Client: Which surface of the large ribosomal subunit protein uL24c from Pyropia yezoensis does this nanobody cover?

The target, possibly one domain of the protein: MKGPSKTTKNNTKIKLKKGDLVQVISGSDKTKTGEIIAIIYKTNKVIVKGINLKVKHKKPQQEGETGEIIKFEAPIHTSNVMLFSEQNNIASRSSVIINDKGQKIRKLKKTGELIK

The starting nanobody: QVQLVESGGGLVQAGGSLRLSCAASGSVSFILVMGWYRQAPGKQRELVAVITASGNTQYADSVEGRSTISSDNAKNTVYLQLSSLKPEDTAVYYCNALLYDEDNDDAIYDYWGQGTQVTVSS

Here is the predicted structure of the unmutated complex.
Amino acid sequence: MKGPSKTTKNNTKIKLKKGDLVQVISGSDKTKTGEIIAIIYKTNKVIVKGINLKVKHKKPQQEGETGEIIKFEAPIHTSNVMLFSEQNNIASRSSVIINDKGQKIRKLKKTGELIK
Amino acid sequence: QVQLVESGGGLVQAGGSLRLSCAASGSVSFILVMGWYRQAPGKQRELVAVITASGNTQYADSVEGRSTISSDNAKNTVYLQLSSLKPEDTAVYYCNALLYDEDNDDAIYDYWGQGTQVTVSS
């Protein structure tokens, strides 16, 4: 059987980091915010707390009986989120700058806020 | 492929405690949910406890207050601490994991371990 091993090389320049606060900018969760809990570099996806919730069902044993319901966050593509400034209540793209110590940091384009 | 390997089962006296471990090995992409189910003789498999990638936990009513689920993400391992064990807790305990397969059209697969016997004697 031909394996669908369509592995994308992990050299994508994802600017988002674990712990970032982001806002969903498209889809059914649009406008919701949450903290990034994981980044999946191969497919350019993130897992955001409280966002893209799916359920795992266990079939009911009897008619009318409710099965088990487990809610979990499923990955969402990074194109569907932006960094969110709580201070200014606005989503913004970012750029990478070099600070006085030669370290790369991120700057929100709309607010000028610096984040690590 | 992914394998789930359970350990920590065995015979224990009522009122005792056990710590179950489950390690995921192989080509593990990303674990979305990991946890434990159990099946007693003549019964259907039932949830015991789960933990999600976000750290959210859920416990069956029958073990809430006397069980703790935790994870070590660096080792792709989940632990279940059971205390105040009762004969009713006698069952085969199965590890379960929902994995995101980033190599296969974002598929989510459900993996099961082979189970570990827990027997609580009165």

Consultant: It covers a stretch of strands and loops where the target's nonpolar I40, I47, I70, F72 and P75 lie among charged K42, K45, K56 and E73. Numbering is sequential along each chain, without an antibody scheme. All structures and binding changes here are computed by a predictive model, not measured. Each variant is made from, and compared with, the best design so far, the incumbent.

Client: What does F30I do in the binder's CDR1, where F30 rests against target A38 and I47?

Consultant: It is computed to be strongly unfavorable. The model cannot place this variant with confidence, so there are no reliable contacts to explain why.

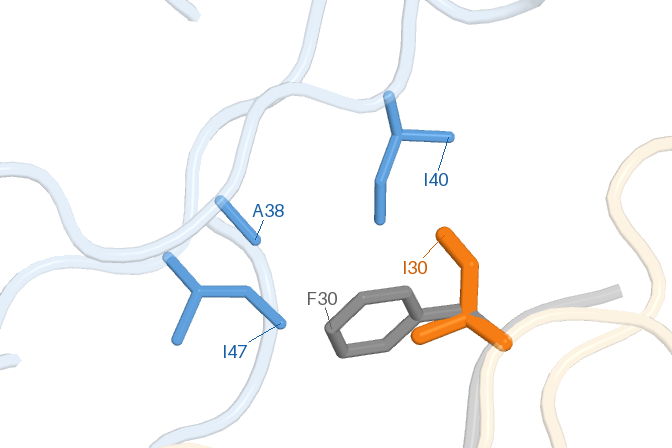
F30I laid onto the earlier pose near target A38, I40 and I47, with the old side chain gray, the new one orange and target residues blue. These views use one predicted model apiece and draw its polar contacts as dashes; the description keeps to bonds found in a majority of the models.

Client: And V50F/Y100T? V50 in CDR2 touches target I70, while Y100 in CDR3 lies against target I40 and P75 and hydrogen-bonds to T43.

Consultant: That variant is a poorer predicted binder. F50 still meets target I70, and T100 keeps only P75, though binder D105 picks up target T43 and K45. A bulky ring at 50 or a small polar residue at 100 could be responsible.

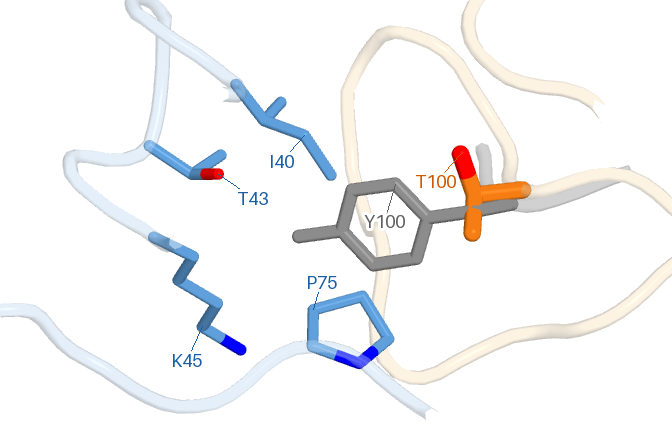
Y100T with target I40, T43, K45 and P75.

Client: What about F30I/E102A? Besides replacing F30, it removes a CDR3 glutamate that leans on target I40 and K42.

Consultant: The pair is computed to be favorable and becomes the incumbent. I30 sits against target I40 and I47, while A102 only grazes T43. Since F30I alone fares badly, E102A makes the difference in this background, perhaps by clearing a charged group away from target I40.

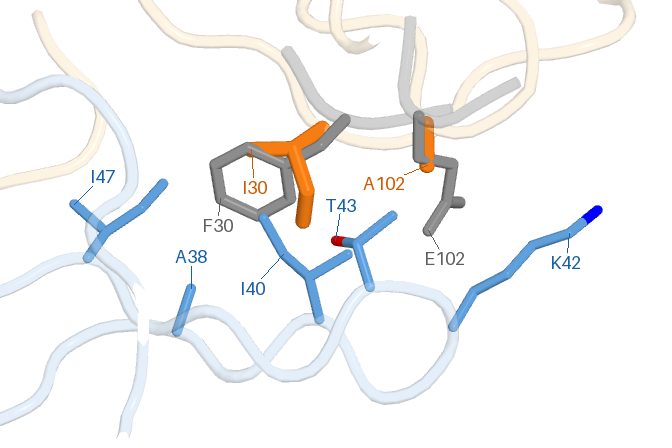
F30I/E102A with target A38, I40, K42, T43 and I47.

Client: How does Y100F/D110F fare? Y100 retains its starting contacts, and D110 in CDR3 forms a salt bridge with target K56.

Consultant: Predicted binding is poorer. F100 keeps target I40 and P75 without the hydrogen bond, F110 lies along target K56 and K58, and binder V50 loses target I70. Depriving the lysine of its charge partner is a plausible cost, but neither mutation is isolated.

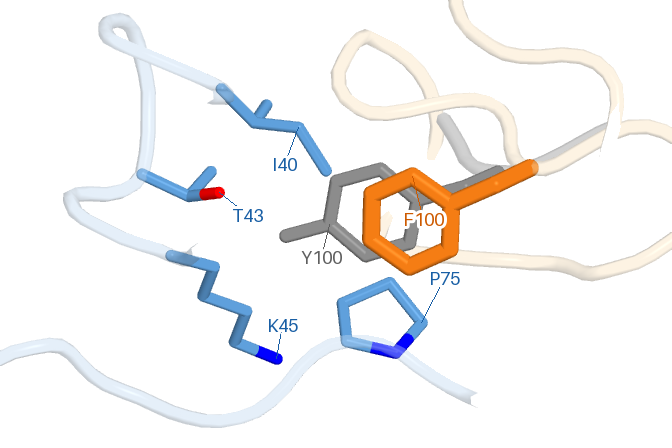
Y100F with target I40, T43, K45 and P75.

Client: Take L32Y/A53V. L32 in CDR1 nestles against target F72 and P75, and A53 in CDR2 just brushes target I37.

Consultant: This is a much poorer predicted binder. Y32 adds target I47 and V53 reaches I37 and I47, but binder Y100 loses target P75. The larger ring may disturb its neighbors, so added contacts need not mean a better fit.

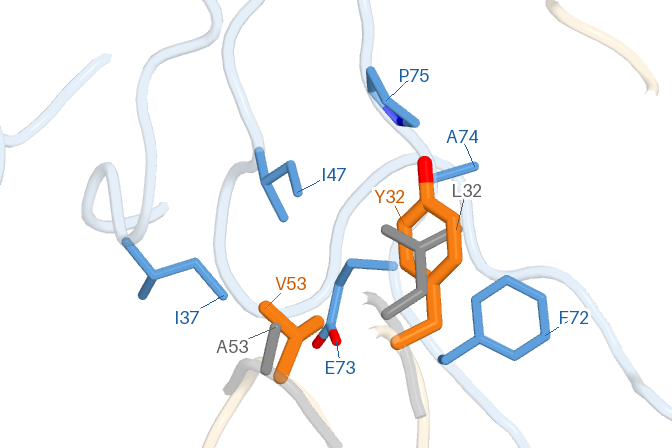
L32Y/A53V with target I37, I47, F72, E73, A74 and P75.

Client: And L32V/S54M, changing that leucine along with the CDR2 serine that hydrogen-bonds to target E73?

Consultant: The combination is computed to be very unfavorable, and no dependable binding arrangement emerges. Valine may be too short for target F72, and methionine cannot replace the serine's hydroxyl, but both explanations are conjecture.

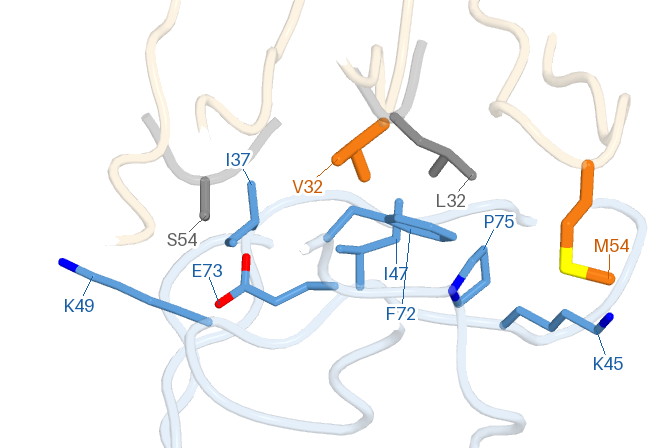
L32V/S54M with target I37, K45, I47, K49, F72, E73 and P75.

Client: What happens with L32R alone, at the same spot beside target F72 and P75?

Consultant: It makes a far poorer predicted binder, whose placement is too uncertain for contacts to be read. A long, charged side chain probably suits this nonpolar patch badly.

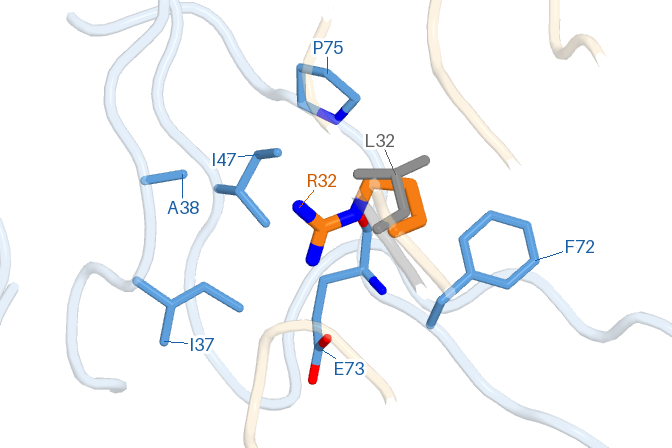
L32R with target I37, A38, I47, F72, E73 and P75.

Client: What of V33P/V50P? V33 in CDR1 touches target I70 and F72, and V50 touches I70.

Consultant: The two prolines are computed to be unfavorable. P33 keeps only target F72, P50 stays on I70, and framework L47 loses target K58. Proline lacks a backbone amide hydrogen, so it may unsettle the binder strands that present these positions.

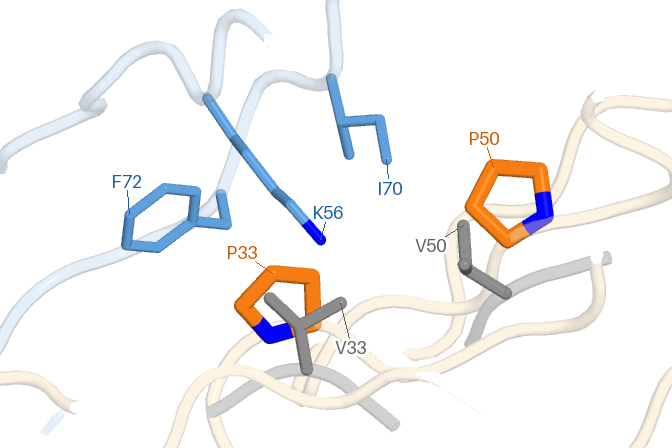
V33P/V50P with target K56, I70 and F72.

Client: How about Y100V, replacing the tyrosine that contacts target I40, T43 and P75?

Consultant: It is a better predicted binder and takes over as incumbent. V100 touches only target I40. Binder I30 gains target A38 and the backbone of A102 hydrogen-bonds to target K42, while the salt bridges from binder D103 and D106 disappear. A compact nonpolar residue may let CDR3 settle differently, and the tyrosine's hydrogen bond is evidently dispensable.

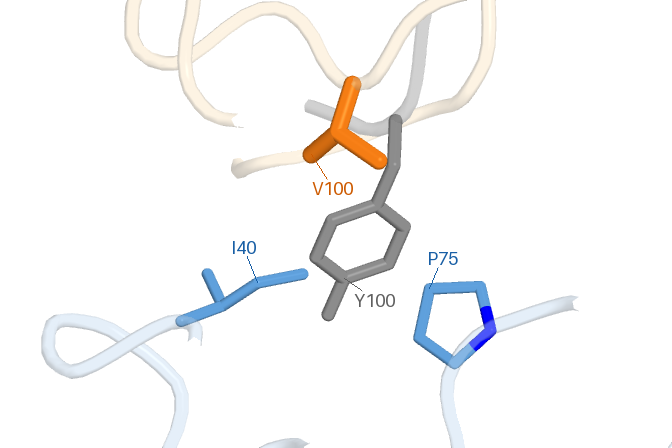
Y100V with target I40 and P75, the old binder laid onto the new pose.

Client: And V100S/D105Y? V100 rests on target I40, while D105 in CDR3 has no stable partner.

Consultant: These are computed to be highly unfavorable. The binder shifts, S100 has no lasting contact, and Y105 lies against target K45. The newly gained contacts with target A38 and K42 vanish. Position 100 may prefer nonpolar residues, although the tyrosine could equally drive the shift.

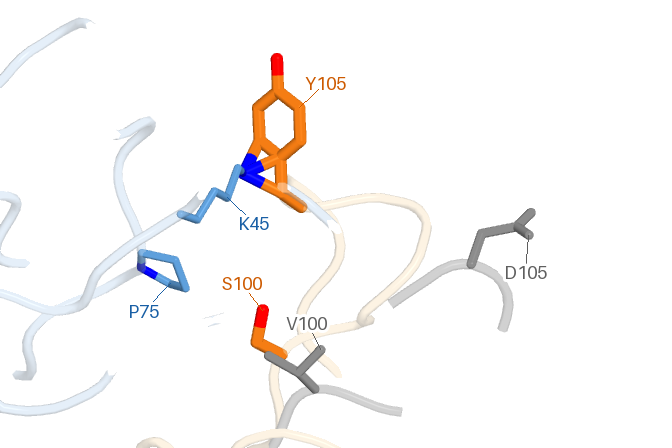
V100S/D105Y with target K45 and P75, the old binder laid onto the new pose.

Client: What does S54M/N96G do? S54 hydrogen-bonds to target E73, and N96 in CDR3 to target K56.

Consultant: The result is a much poorer predicted binder. M54 spreads over target I37, K49 and E73, while G96 makes no consistent contact. Both hydrogen bonds are gone, probably leaving charged target groups less well satisfied, though the cost cannot be apportioned.

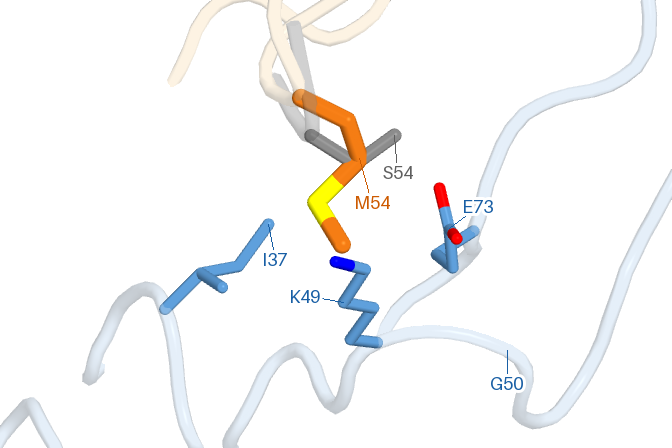
S54M with target I37, K49, G50 and E73.

Client: Consider A53L/T57I in CDR2. A53 scarcely reaches target I37, and T57 has no regular contact.

Consultant: Together they are computed to be favorable, giving a new incumbent. Binder L53 fits against target I37 and I47, while I57 stays uninvolved. Covering those isoleucines is the likely gain, but A53L is not isolated, and valine reaches the same residues in the poorly performing L32Y/A53V.

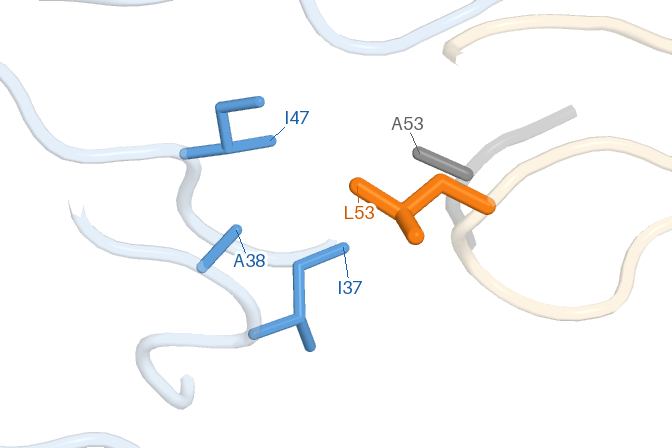
A53L with target I37, A38 and I47.

Client: And L98F/I108L in CDR3? L98 lies against target K56 and F72, and I108 skims target P75.

Consultant: The pair is computed to be about neutral, so the incumbent stays. F98 keeps the same partners and L108 meets target F72. At target K42, binder D103 regains its salt bridge while A102 loses its hydrogen bond. Both swaps preserve nonpolar character, and the gains and losses may cancel.

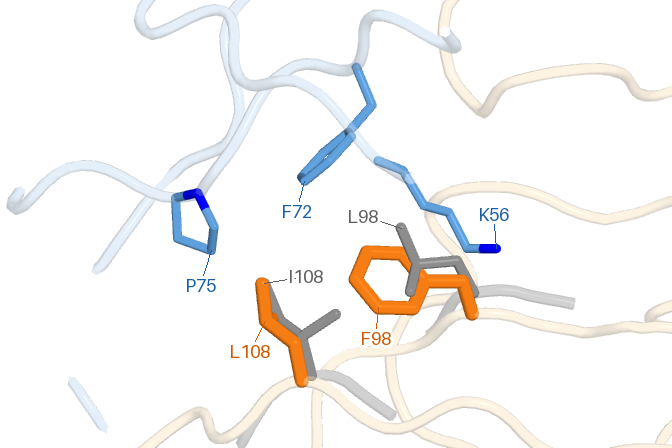
L98F/I108L with target K56, F72 and P75.

Client: What about S29R/L32I in CDR1? S29 hardly touches target I40, and L32 now contacts just F72.

Consultant: That gives a poorer predicted binder. R29 finds no steady partner and I32 stays on target F72, but binder N96 and A102 lose their hydrogen bonds to target K56 and K42. Isoleucine's different branching may alter the fit, though the arginine could contribute.

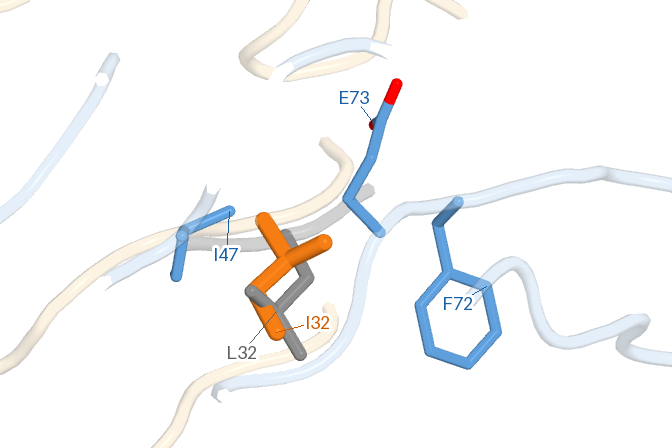
L32I with target I47, F72 and E73.

Client: How does N56R/D105P fare? Neither binder N56 in CDR2 nor D105 holds a steady contact.

Consultant: It is computed to be favorable and is carried forward. R56 lies along target I70 and forms a salt bridge with E73, while P105 rests against target K42 and T43. Binder T52 gains target I70 and F72, and V100 lets go of I40. Arginine offers both a hydrocarbon stem and a complementary charge, and proline may steady CDR3, so either could help.

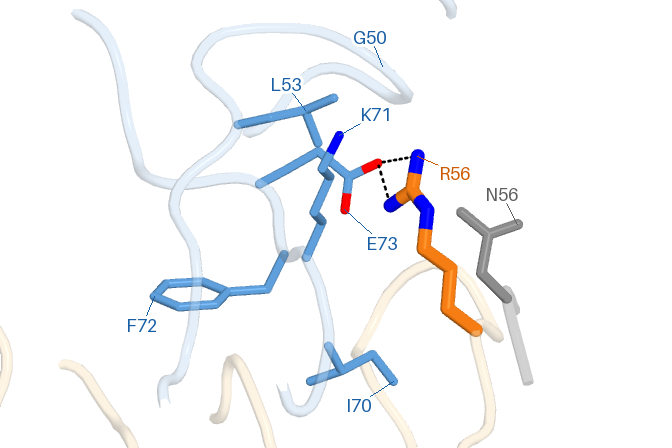
N56R with target G50, L53, I70, K71, F72 and E73.

Client: And L32H, in place of the leucine on target F72?

Consultant: Histidine makes a poorer predicted binder. It touches target I47, F72 and P75 and hydrogen-bonds to the backbone of E73, but binder T52 loses target F72 and R56 loses I70. The polar ring seems to gain its contacts at the expense of CDR2.

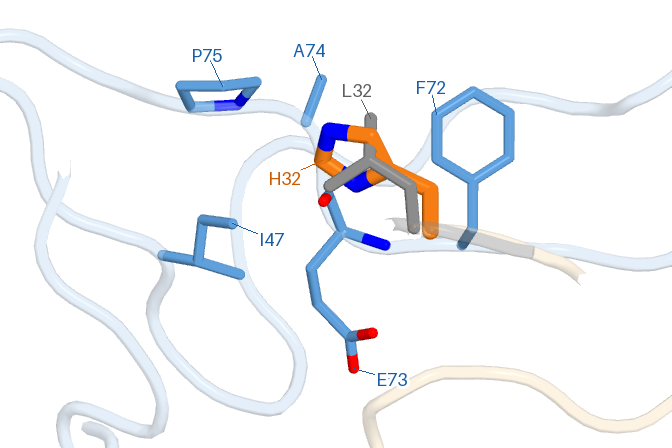
L32H with target I47, F72, E73, A74 and P75.

Client: Which design comes out best overall?

Consultant: The one carrying F30I/A53L/N56R/T57I/Y100V/E102A/D105P. It is a far better predicted binder than the start, with a confidently modelled interface.

Its sequence: QVQLVESGGGLVQAGGSLRLSCAASGSVSIILVMGWYRQAPGKQRELVAVITLSGRIQYADSVEGRSTISSDNAKNTVYLQLSSLKPEDTAVYYCNALLVDADNPDAIYDYWGQGTQVTVSS

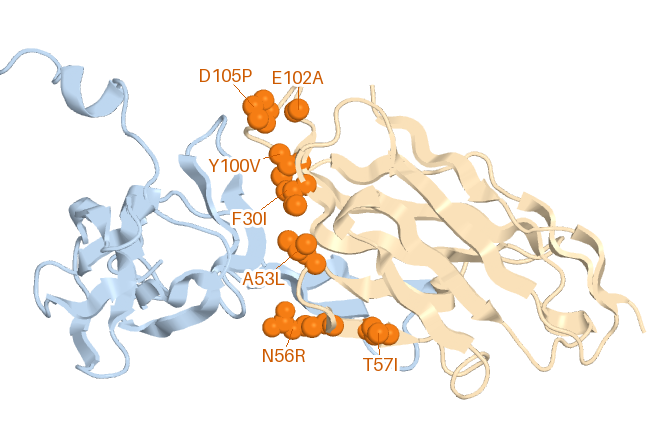
The whole final complex, with the target pale blue, the binder pale orange and side chains that differ from the start as orange spheres.

Client: So what does this target want from a binder?

Consultant: The predictions favor aliphatic side chains over its nonpolar patches. Binder L32, V33 and L98 gather around target F72, and V50 and T52 cover I70. Binder I30 and L53 cover the patch formed by target I37, A38, I40 and I47, although I30 helps only as part of a pair with A102. Position 32 looks the most demanding, since every variant replacing its leucine is predicted to be poorer.

Around these patches, the favored design offers polar partners, with binder S54 and R56 for target E73 and binder N96 for target K56. Near target K42 and T43, it uses compact CDR3 residues, V100, A102 and P105.

The predictions argue against charged or polar replacements at binder 32. Less certainly, because the mutations come in pairs, they disfavor prolines at 33 and 50, small polar residues at 100, and removing the polar groups at 54, 96 and 110.